User: What surface does this nanobody cover on its target, an EF-Tu/EF1A C-terminal domain-containing protein from Micrococcales?

Target: MAFGPRDARIRFLTAHEGGRETTPVSGVRSQIELGDFQTSCIVESADGRAELPLGQNVEVQITVLFEEWAGAAFMEAQNVRLYEGAKLVATGTFLDVQSRRADGPSATR

Starting nanobody: QVQLVESGGGLVQAEGSLRLSCLVSGDISNVVIMGWYRQAPGKQREFVARIWYNGKTVYADSVRGRFTISKDNSKKTLYLQMGSLQPEDTAVYYCRLRNFDDYWGQGTQVTVSS

Co-folded model of the target and the binder:
Amino acid sequence: MAFGPRDARIRFLTAHEGGRETTPVSGVRSQIELGDFQTSCIVESADGRAELPLGQNVEVQITVLFEEWAGAAFMEAQNVRLYEGAKLVATGTFLDVQSRRADGPSATR
Amino acid sequence: QVQLVESGGGLVQAEGSLRLSCLVSGDISNVVIMGWYRQAPGKQREFVARIWYNGKTVYADSVRGRFTISKDNSKKTLYLQMGSLQPEDTAVYYCRLRNFDDYWGQGTQVTVSS
């Protein structure tokens, strides 16, 4: 089961910051924090580069796997926090959050 | 458990067209992402196009407007329609499939002559 993709801008933490010791490749699996839960996700580079450089903001597509009940939490999330085990490896924001604020009750599409 | 076999490559003149196919054997019920990649001699493998379970697509800038990725779930086949081909499109083209695991095909050669 899958939800997304959602566009996000994230930064993988450097090893000095407590993040990964090696540069992840596009398509890396991670765990995304959704409230008190984490669930599996795939992170793909938005521009087709093979690697997701540490310490830099990168644009990605994030897809959540396996957790149908987590789909609503994922679609409403504003922030990105990615984990590998107990280690926080990336932080960022989803890029589509602001459009929902602009689409208040009187908005038309 | 999943195998990918590319076909449809060959020799074509510049400005020509070609359609690549990737036949998937095995269970496709949990496929999340499929895509095409290519590798020219002496270069790193590069992304060409990606299609998601819900039909969303992303293309590399170098092929946008010339190539179209599509899939036919009933035939378990991924396609790449390549138009306006140029010599720099010459490469081995690989199919990729993501579910929980990561699968690659063995590739099909595309050669574009001037």
């Amino acid at each position: 089961m899958a939800f997304g993709p959602r566009d996000a801008r994230i930064r993988f933490l450097t090893a000095h910051e407590g993040g990964r010791e090696t540069t992840p490749v596009s398509g890396v699996r991670s765990q995304i924090e959704l409230g008190d839960f984490q669930t599996s996700c795939i992170v793909e580079s938005a521009d087709g580069r093979a690697e997701l450089p540490l310490g830099q903001n990168v644009e990605v597509q994030i897809t959540v796997l396996f957790e149908e009940w987590a789909g609503a939490a994922f679609m409403e999330a504003q922030n990105v926090r990615l984990y590998e085990g107990a280690k926080l490896v990336a932080t960022g924001t989803f890029l589509d959050v602001q459009s929902r604020r602009a689409d208040g009750p009187s908005a038309t599409r | 458990q999943v195998q990918l076999v590319e076909s449809g490559g060959g020799l074509v003149q510049a400005e020509g067209s070609l359609r690549l196919s990737c036949l998937v054997s095995g269970d496709i019920s949990n496929v999340v992402i499929m895509g095409w990649y290519r590798q020219a001699p002496g270069k790193q493998r590069e992304f060409v196009a990606r299609i998601w379970y819900n039909g969303k697509t992303v293309y590399a800038d170098s092929v946008r407007g010339r190539f179209t990725i599509s899939k036919d779930n009933s035939k378990k086949t991924l396609y790449l329609q390549m138009g306006s081909l140029q010599p720099e499109d010459t490469a081995v083209y690989y199919c990729r499939l993501r579910n929980f695991d990561d699968y690659w095909g063995q590739g099909t050669q595309v050669t574009v002559s001037s």

Reply: It covers strands bearing target R29, I42, E44, Q61 and T63, plus neighbouring loops and the N-terminal stretch from A2 to P5. The nanobody's CDR1 lies against the strands, CDR2 reaches the N-terminus and target E44, and CDR3 sits near target R29. Numbering is sequential along each chain, not an antibody scheme. All structures and binding effects here are computed, not measured.

User: What happens with I33→V/Y53→F in the nanobody?

Reply: I33, in CDR1, rests against target I42 and E44. Y53, in CDR2, lies along target A2 to G4, hydrogen-bonding to their backbone. The design ranks worse than the start, with no reliable pose. Losing either a methyl group or a hydroxyl could be responsible.

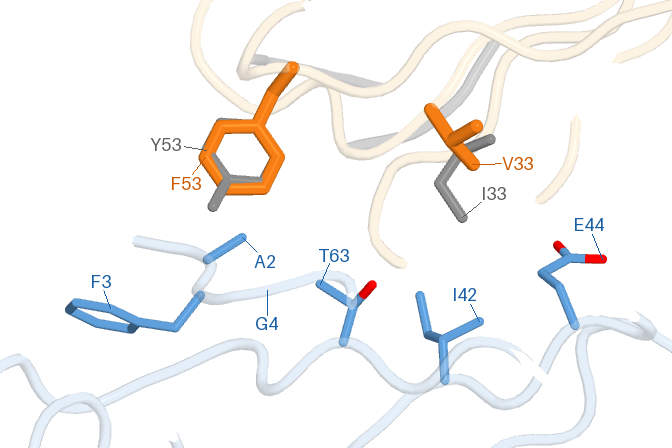
I33→V/Y53→F near target A2 to G4, I42 and E44, with old side chains gray, new ones orange and target residues blue. Only one of the repeated predictions is pictured each time, with dashes for its possible hydrogen bonds; the description keeps to bonds found in a majority of the models.

User: And W52→Y/F100→Q?

Reply: W52, in CDR2, contacts target P5, Q61 and T63. F100, in CDR3, leans on target R29 and F66, with a backbone hydrogen bond to R29. The pair is predicted to be beneficial and becomes the running best. Y52 gives up T63 but hydrogen-bonds to Q61, while Q100 keeps F66 and the backbone bond. Binder R98 also loses its like-charge encounter with target R29. The new bond or reduced repulsion may explain the gain.

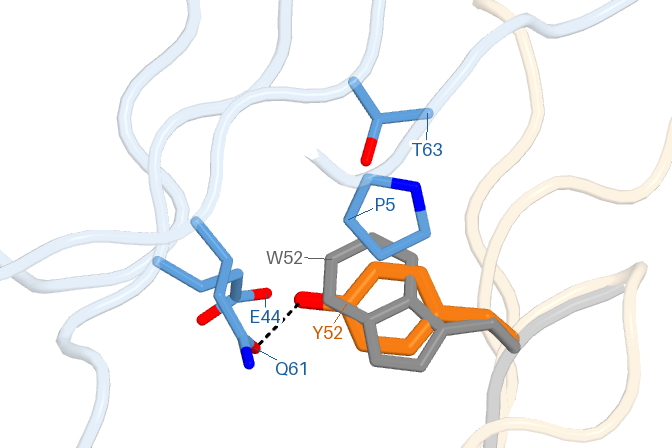
W52→Y beside target P5, E44, Q61 and T63.

User: How does I33→D/Y52→R compare?

Reply: I33 touches target I42 and E44, and Y52 meets target P5 and Q61. This ranks far worse and cannot be placed reliably. Aspartate would bring negative charge next to E44, and arginine gives up the aromatic ring, so either could be costly.

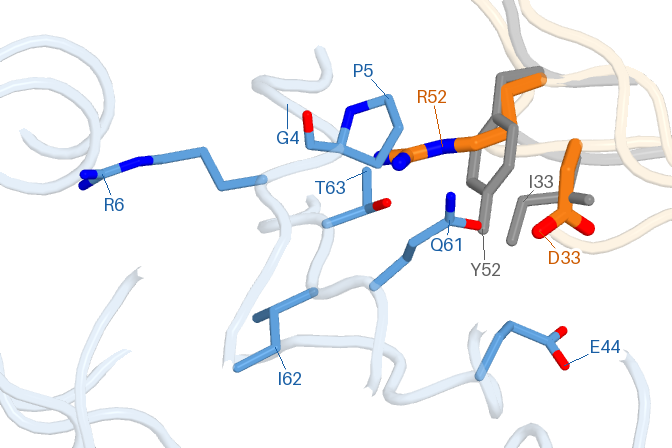
I33→D/Y52→R overlaid on the earlier pose, near target P5, E44 and Q61.

User: What about Y52→W/N54→A?

Reply: Y52 hydrogen-bonds to target Q61, and N54, in CDR2, to the backbone of target G4. The design is far inferior by the score, its placement uncertain. Tryptophan was tolerated at the start, which casts suspicion on alanine, though losing both bonds together may matter.

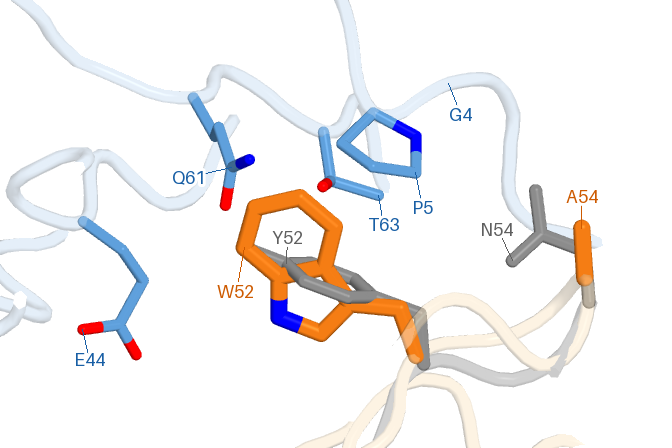
Y52→W/N54→A overlaid on the earlier pose, near target G4, P5 and Q61.

User: Next is V32→D/V58→W.

Reply: V32, in CDR1, nestles among target A2, I42, T63 and L65, while V58, in CDR2, only grazes target A46 and Q61. The pair is predicted to be strongly deleterious, and no clear pose emerges. Burying a charge in that largely nonpolar patch is a plausible cause, as is tryptophan's bulk.

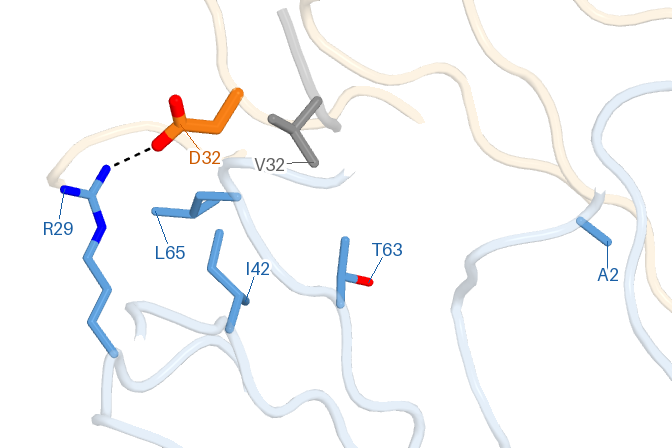
V32→D among target A2, R29, I42, T63 and L65.

User: What does R98→L/Q100→D do?

Reply: R98, in CDR3, hydrogen-bonds to the backbone of target G27 and rests on target I42. Q100 contacts target R29 and F66. This ranks worse. L98 keeps I42 but loses G27, and D100 keeps only the backbone bond to R29. Binder N99 gains a backbone bond to R29, while binder I33 leaves I42. The losses apparently dominate, and the aspartate forms no salt bridge.

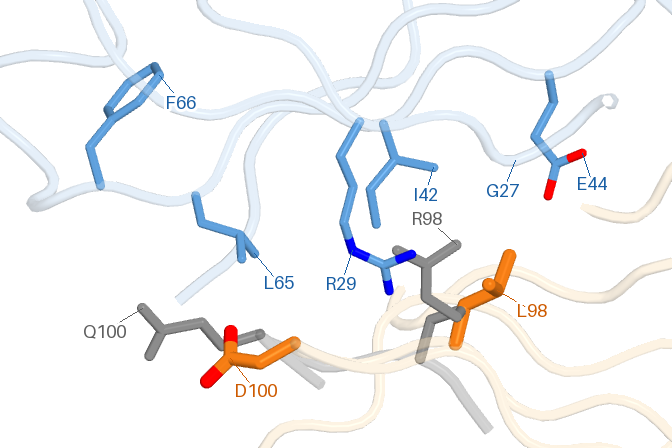
R98→L/Q100→D near target G27, R29, I42 and F66.

User: And K56→L/R98→K?

Reply: K56, in CDR2, forms a salt bridge with target D7, and R98 engages target G27 and I42. The result is inferior by the score. L56 rests on target P5 without the bridge, and K98 retains only I42. Binder R96 gains a salt bridge to target E44, seemingly too little compensation for the lost polar contacts.

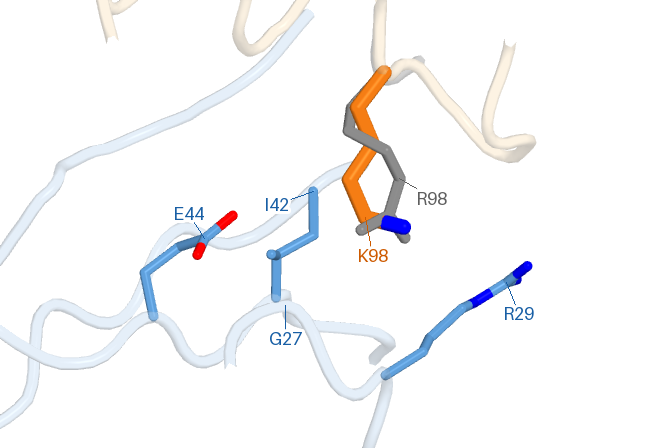
R98→K near target G27, R29, I42 and E44.

User: How does Y52→R/Q100→I fare?

Reply: Y52 sits against target P5 and Q61, and Q100 against target R29 and F66. It ranks far worse, without a dependable pose. Arginine at 52 recurs with a different partner, making it the likelier cause, though isoleucine is not cleared.

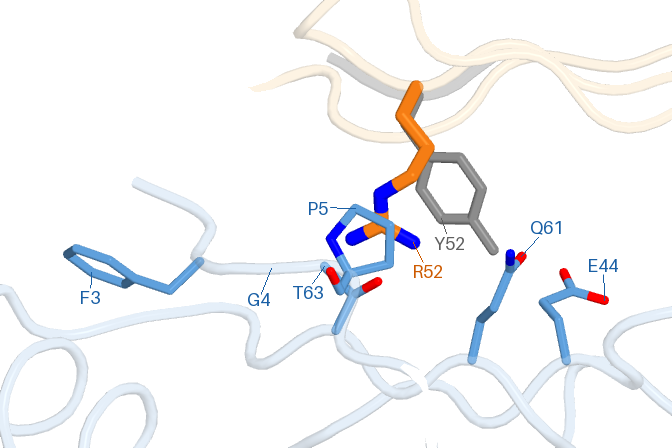
Y52→R overlaid on the earlier pose, near target P5, E44, Q61 and T63.

User: What about R50→F/Y52→N?

Reply: R50, in CDR2, forms a salt bridge with target E44 and hydrogen-bonds to target Q61 and the S45 backbone. Y52 also bonds to Q61. The prediction is strongly deleterious, and the binder's position is unresolved. Phenylalanine cannot supply arginine's polar contacts, and asparagine probably covers less surface than tyrosine.

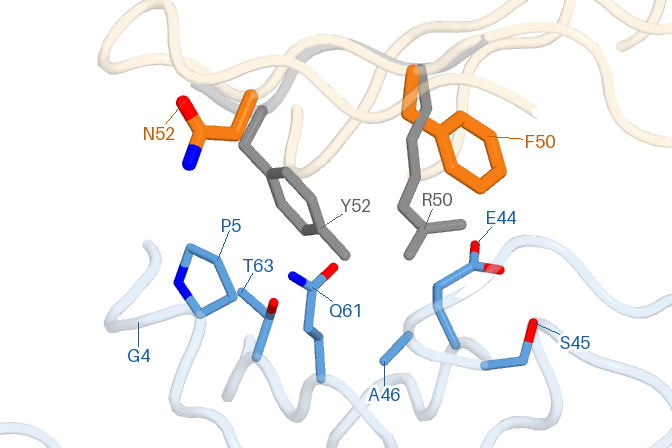
R50→F/Y52→N overlaid on the earlier pose, near target P5, E44, S45 and Q61.

User: And Y53→T/Q100→Y?

Reply: Y53 lies along target A2 to G4, bonding to the backbone, and Q100 touches target R29 and F66. The design is superior by the score and becomes the running best. T53 makes no lasting contact, and binder N54 loses its bond to G4, while Y100 lies against R29 and F66. An aromatic ring suits arginine's flat, charged end, which may help, but either change could supply the gain.

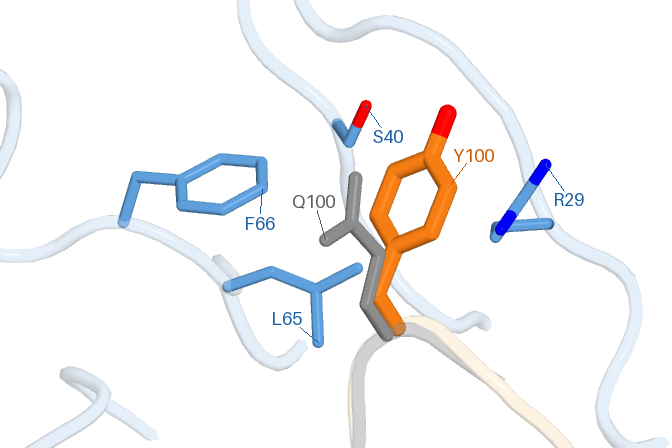
Q100→Y beside target R29, S40, L65 and F66.

User: What follows from Y52→R/Y59→R?

Reply: Y52 contacts target P5 and Q61, whereas Y59, in CDR2, has no persistent target contact. This ranks far worse, with no trustworthy pose. Arginine again looks a poor substitute for the ring at 52, although it never appears alone.

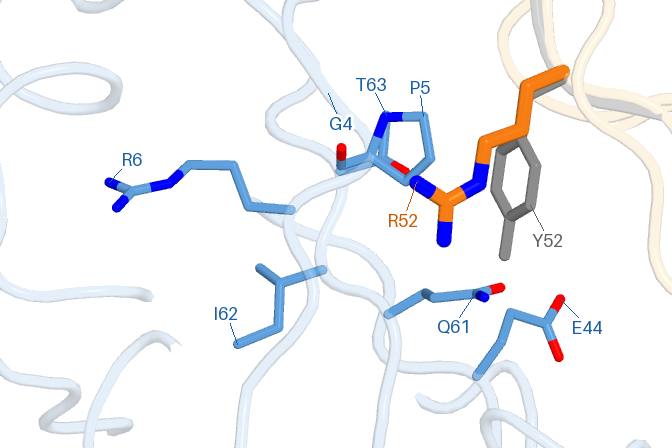
Y52→R overlaid on the earlier pose, near target P5, Q61 and T63.

User: How about T53→G/K56→R?

Reply: T53 is essentially free of the target, and K56 now rests on target P5. The pair ranks better and is carried forward. G53 just brushes target A2, while R56 keeps P5 and forms a salt bridge with target D7. Arginine's broad charged end may engage D7 more readily, and glycine may ease the loop's turn.

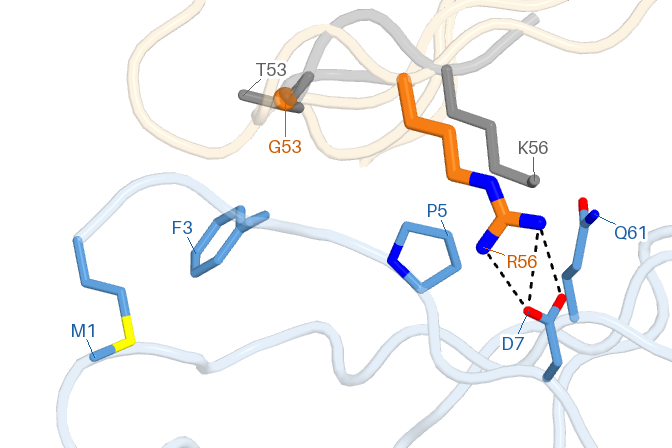
T53→G/K56→R near target M1, F3, P5, D7 and Q61.

User: What does G53→Y do alone?

Reply: G53 has only its faint contact with target A2. The change is predicted to be deleterious. Y53 regains its contacts along target A2 to G4, including the backbone bonds, and binder N54 trades resting on G4 for a hydrogen bond. These contacts do not explain the decline; perhaps the loop prefers glycine's flexibility.

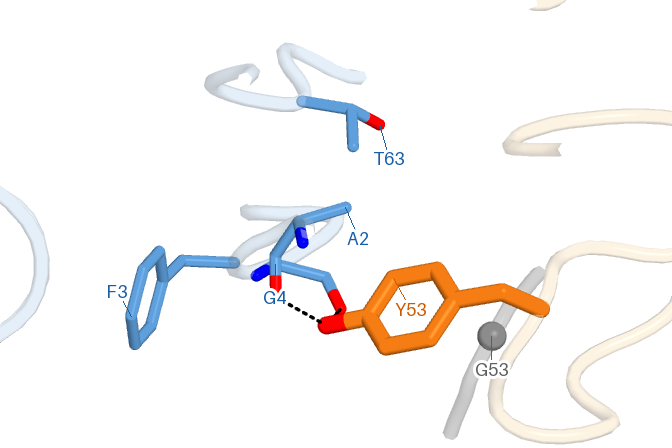
G53→Y beside target A2, F3, G4 and T63.

User: And R56→N?

Reply: R56 lies against target P5 and pairs with target D7. The design is inferior by the score. N56 hardly reaches P5 and loses the salt bridge, suggesting that length and positive charge are useful here.

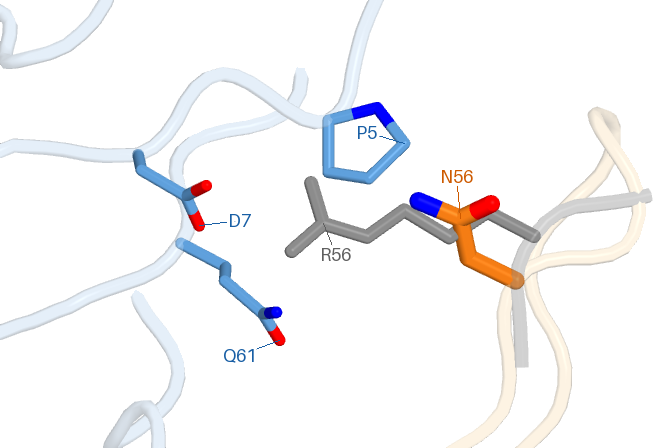
R56→N near target P5, D7 and Q61.

User: What happens with R50→Y/G53→W?

Reply: R50 links target E44, S45 and Q61, and G53 skims target A2. This ranks far worse, and the pose is uncertain. Tyrosine cannot form the salt bridge to E44, but tryptophan might also strain or crowd the loop.

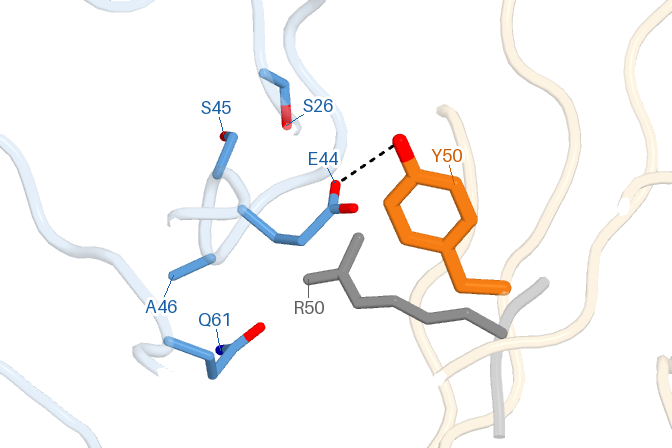
R50→Y near target E44, S45, A46 and Q61.

User: And G53→D/R98→F?

Reply: G53 is marginally in touch with target A2, while R98 contacts target G27 and I42. The pair is predicted to be strongly deleterious and yields no reliable placement. Like leucine and lysine before it, phenylalanine may cost the bond to G27, though replacing glycine could contribute too.

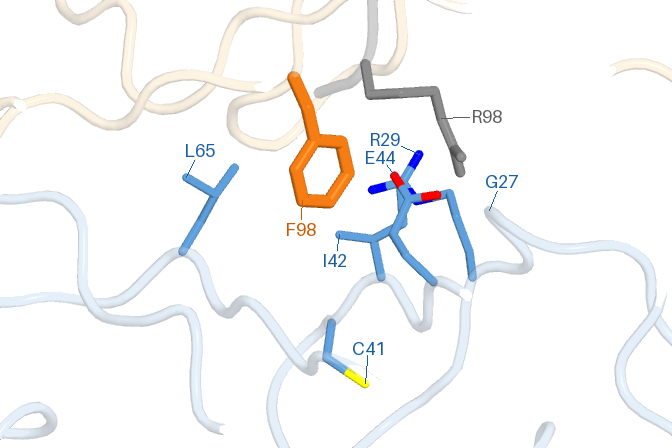
R98→F near target G27, R29, I42 and E44.

User: What about N54→K?

Reply: N54 rests against target G4. The design is far inferior by the score, with no convincing pose. Since alanine also appeared in a poorly ranked design, the site may favor a compact polar side chain. The bond to G4 is unlikely to be the whole reason, because the running best lacks it.

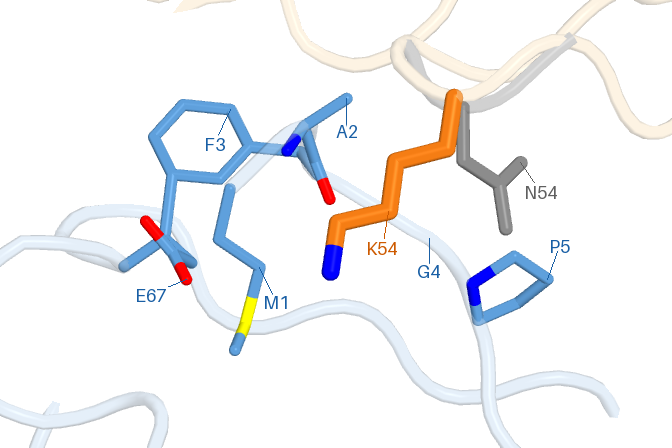
N54→K overlaid on the earlier pose, near target M1 to P5 and E67.

User: How does I33→L fare?

Reply: I33 sits against target I42 and E44. The change ranks better and is kept. The pose shifts: L33 touches only E44, and binder V32 moves from target L65 to I42. Binder N30 gains a hydrogen bond to the backbone of target M1, and binder N54 bonds to the G4 backbone instead of resting against it. Leucine's different branching probably lets the surrounding residues settle more favorably.

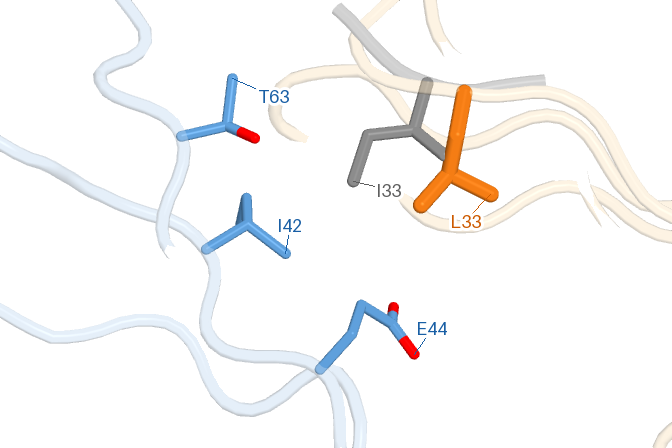
I33→L beside target I42, E44 and T63.

User: Which design is best overall?

Reply: That last one, carrying I33→L/W52→Y/Y53→G/K56→R/F100→Y relative to the start. It ranks far better than the starting nanobody, and its interface is predicted with confidence.

Final nanobody: QVQLVESGGGLVQAEGSLRLSCLVSGDISNVVLMGWYRQAPGKQREFVARIYGNGRTVYADSVRGRFTISKDNSKKTLYLQMGSLQPEDTAVYYCRLRNYDDYWGQGTQVTVSS

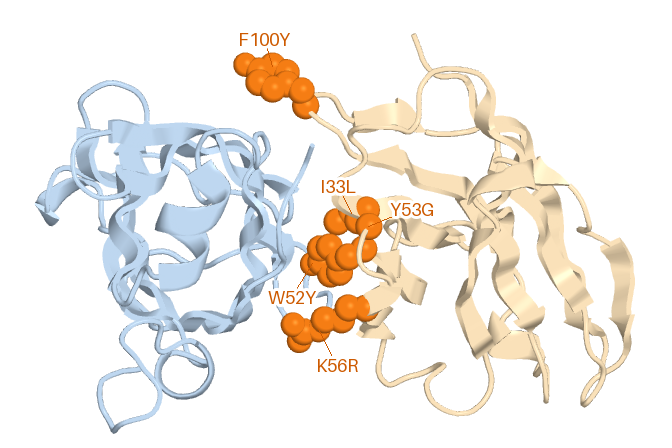
The final complex, with the target pale blue, the binder pale orange and side chains that differ from the start as orange spheres.

User: So what does this target want from a binder?

Reply: The predictions favor positive side chains facing its acidic residues: binder R50 and R96 at target E44, and binder R56 at target D7. They favor nonpolar V32 and L33 over target I42, T63 and E44, with tyrosine at binder 52 covering target P5 and bonding to Q61. Near the target's N-terminus, glycine is preferred to tyrosine at binder 53, and asparagine to lysine at 54. In CDR3, they favor R98 reaching the backbone of target G27, despite the like charge of target R29 nearby, and Y100 against target R29 and L65.

They disfavor aspartate at binder 32 or 33, arginine at 52, aromatics at 50, an uncharged residue at 56, and replacing R98. Most of these warnings come from paired changes, so the clearest single-position evidence is for L33, G53, N54 and R56.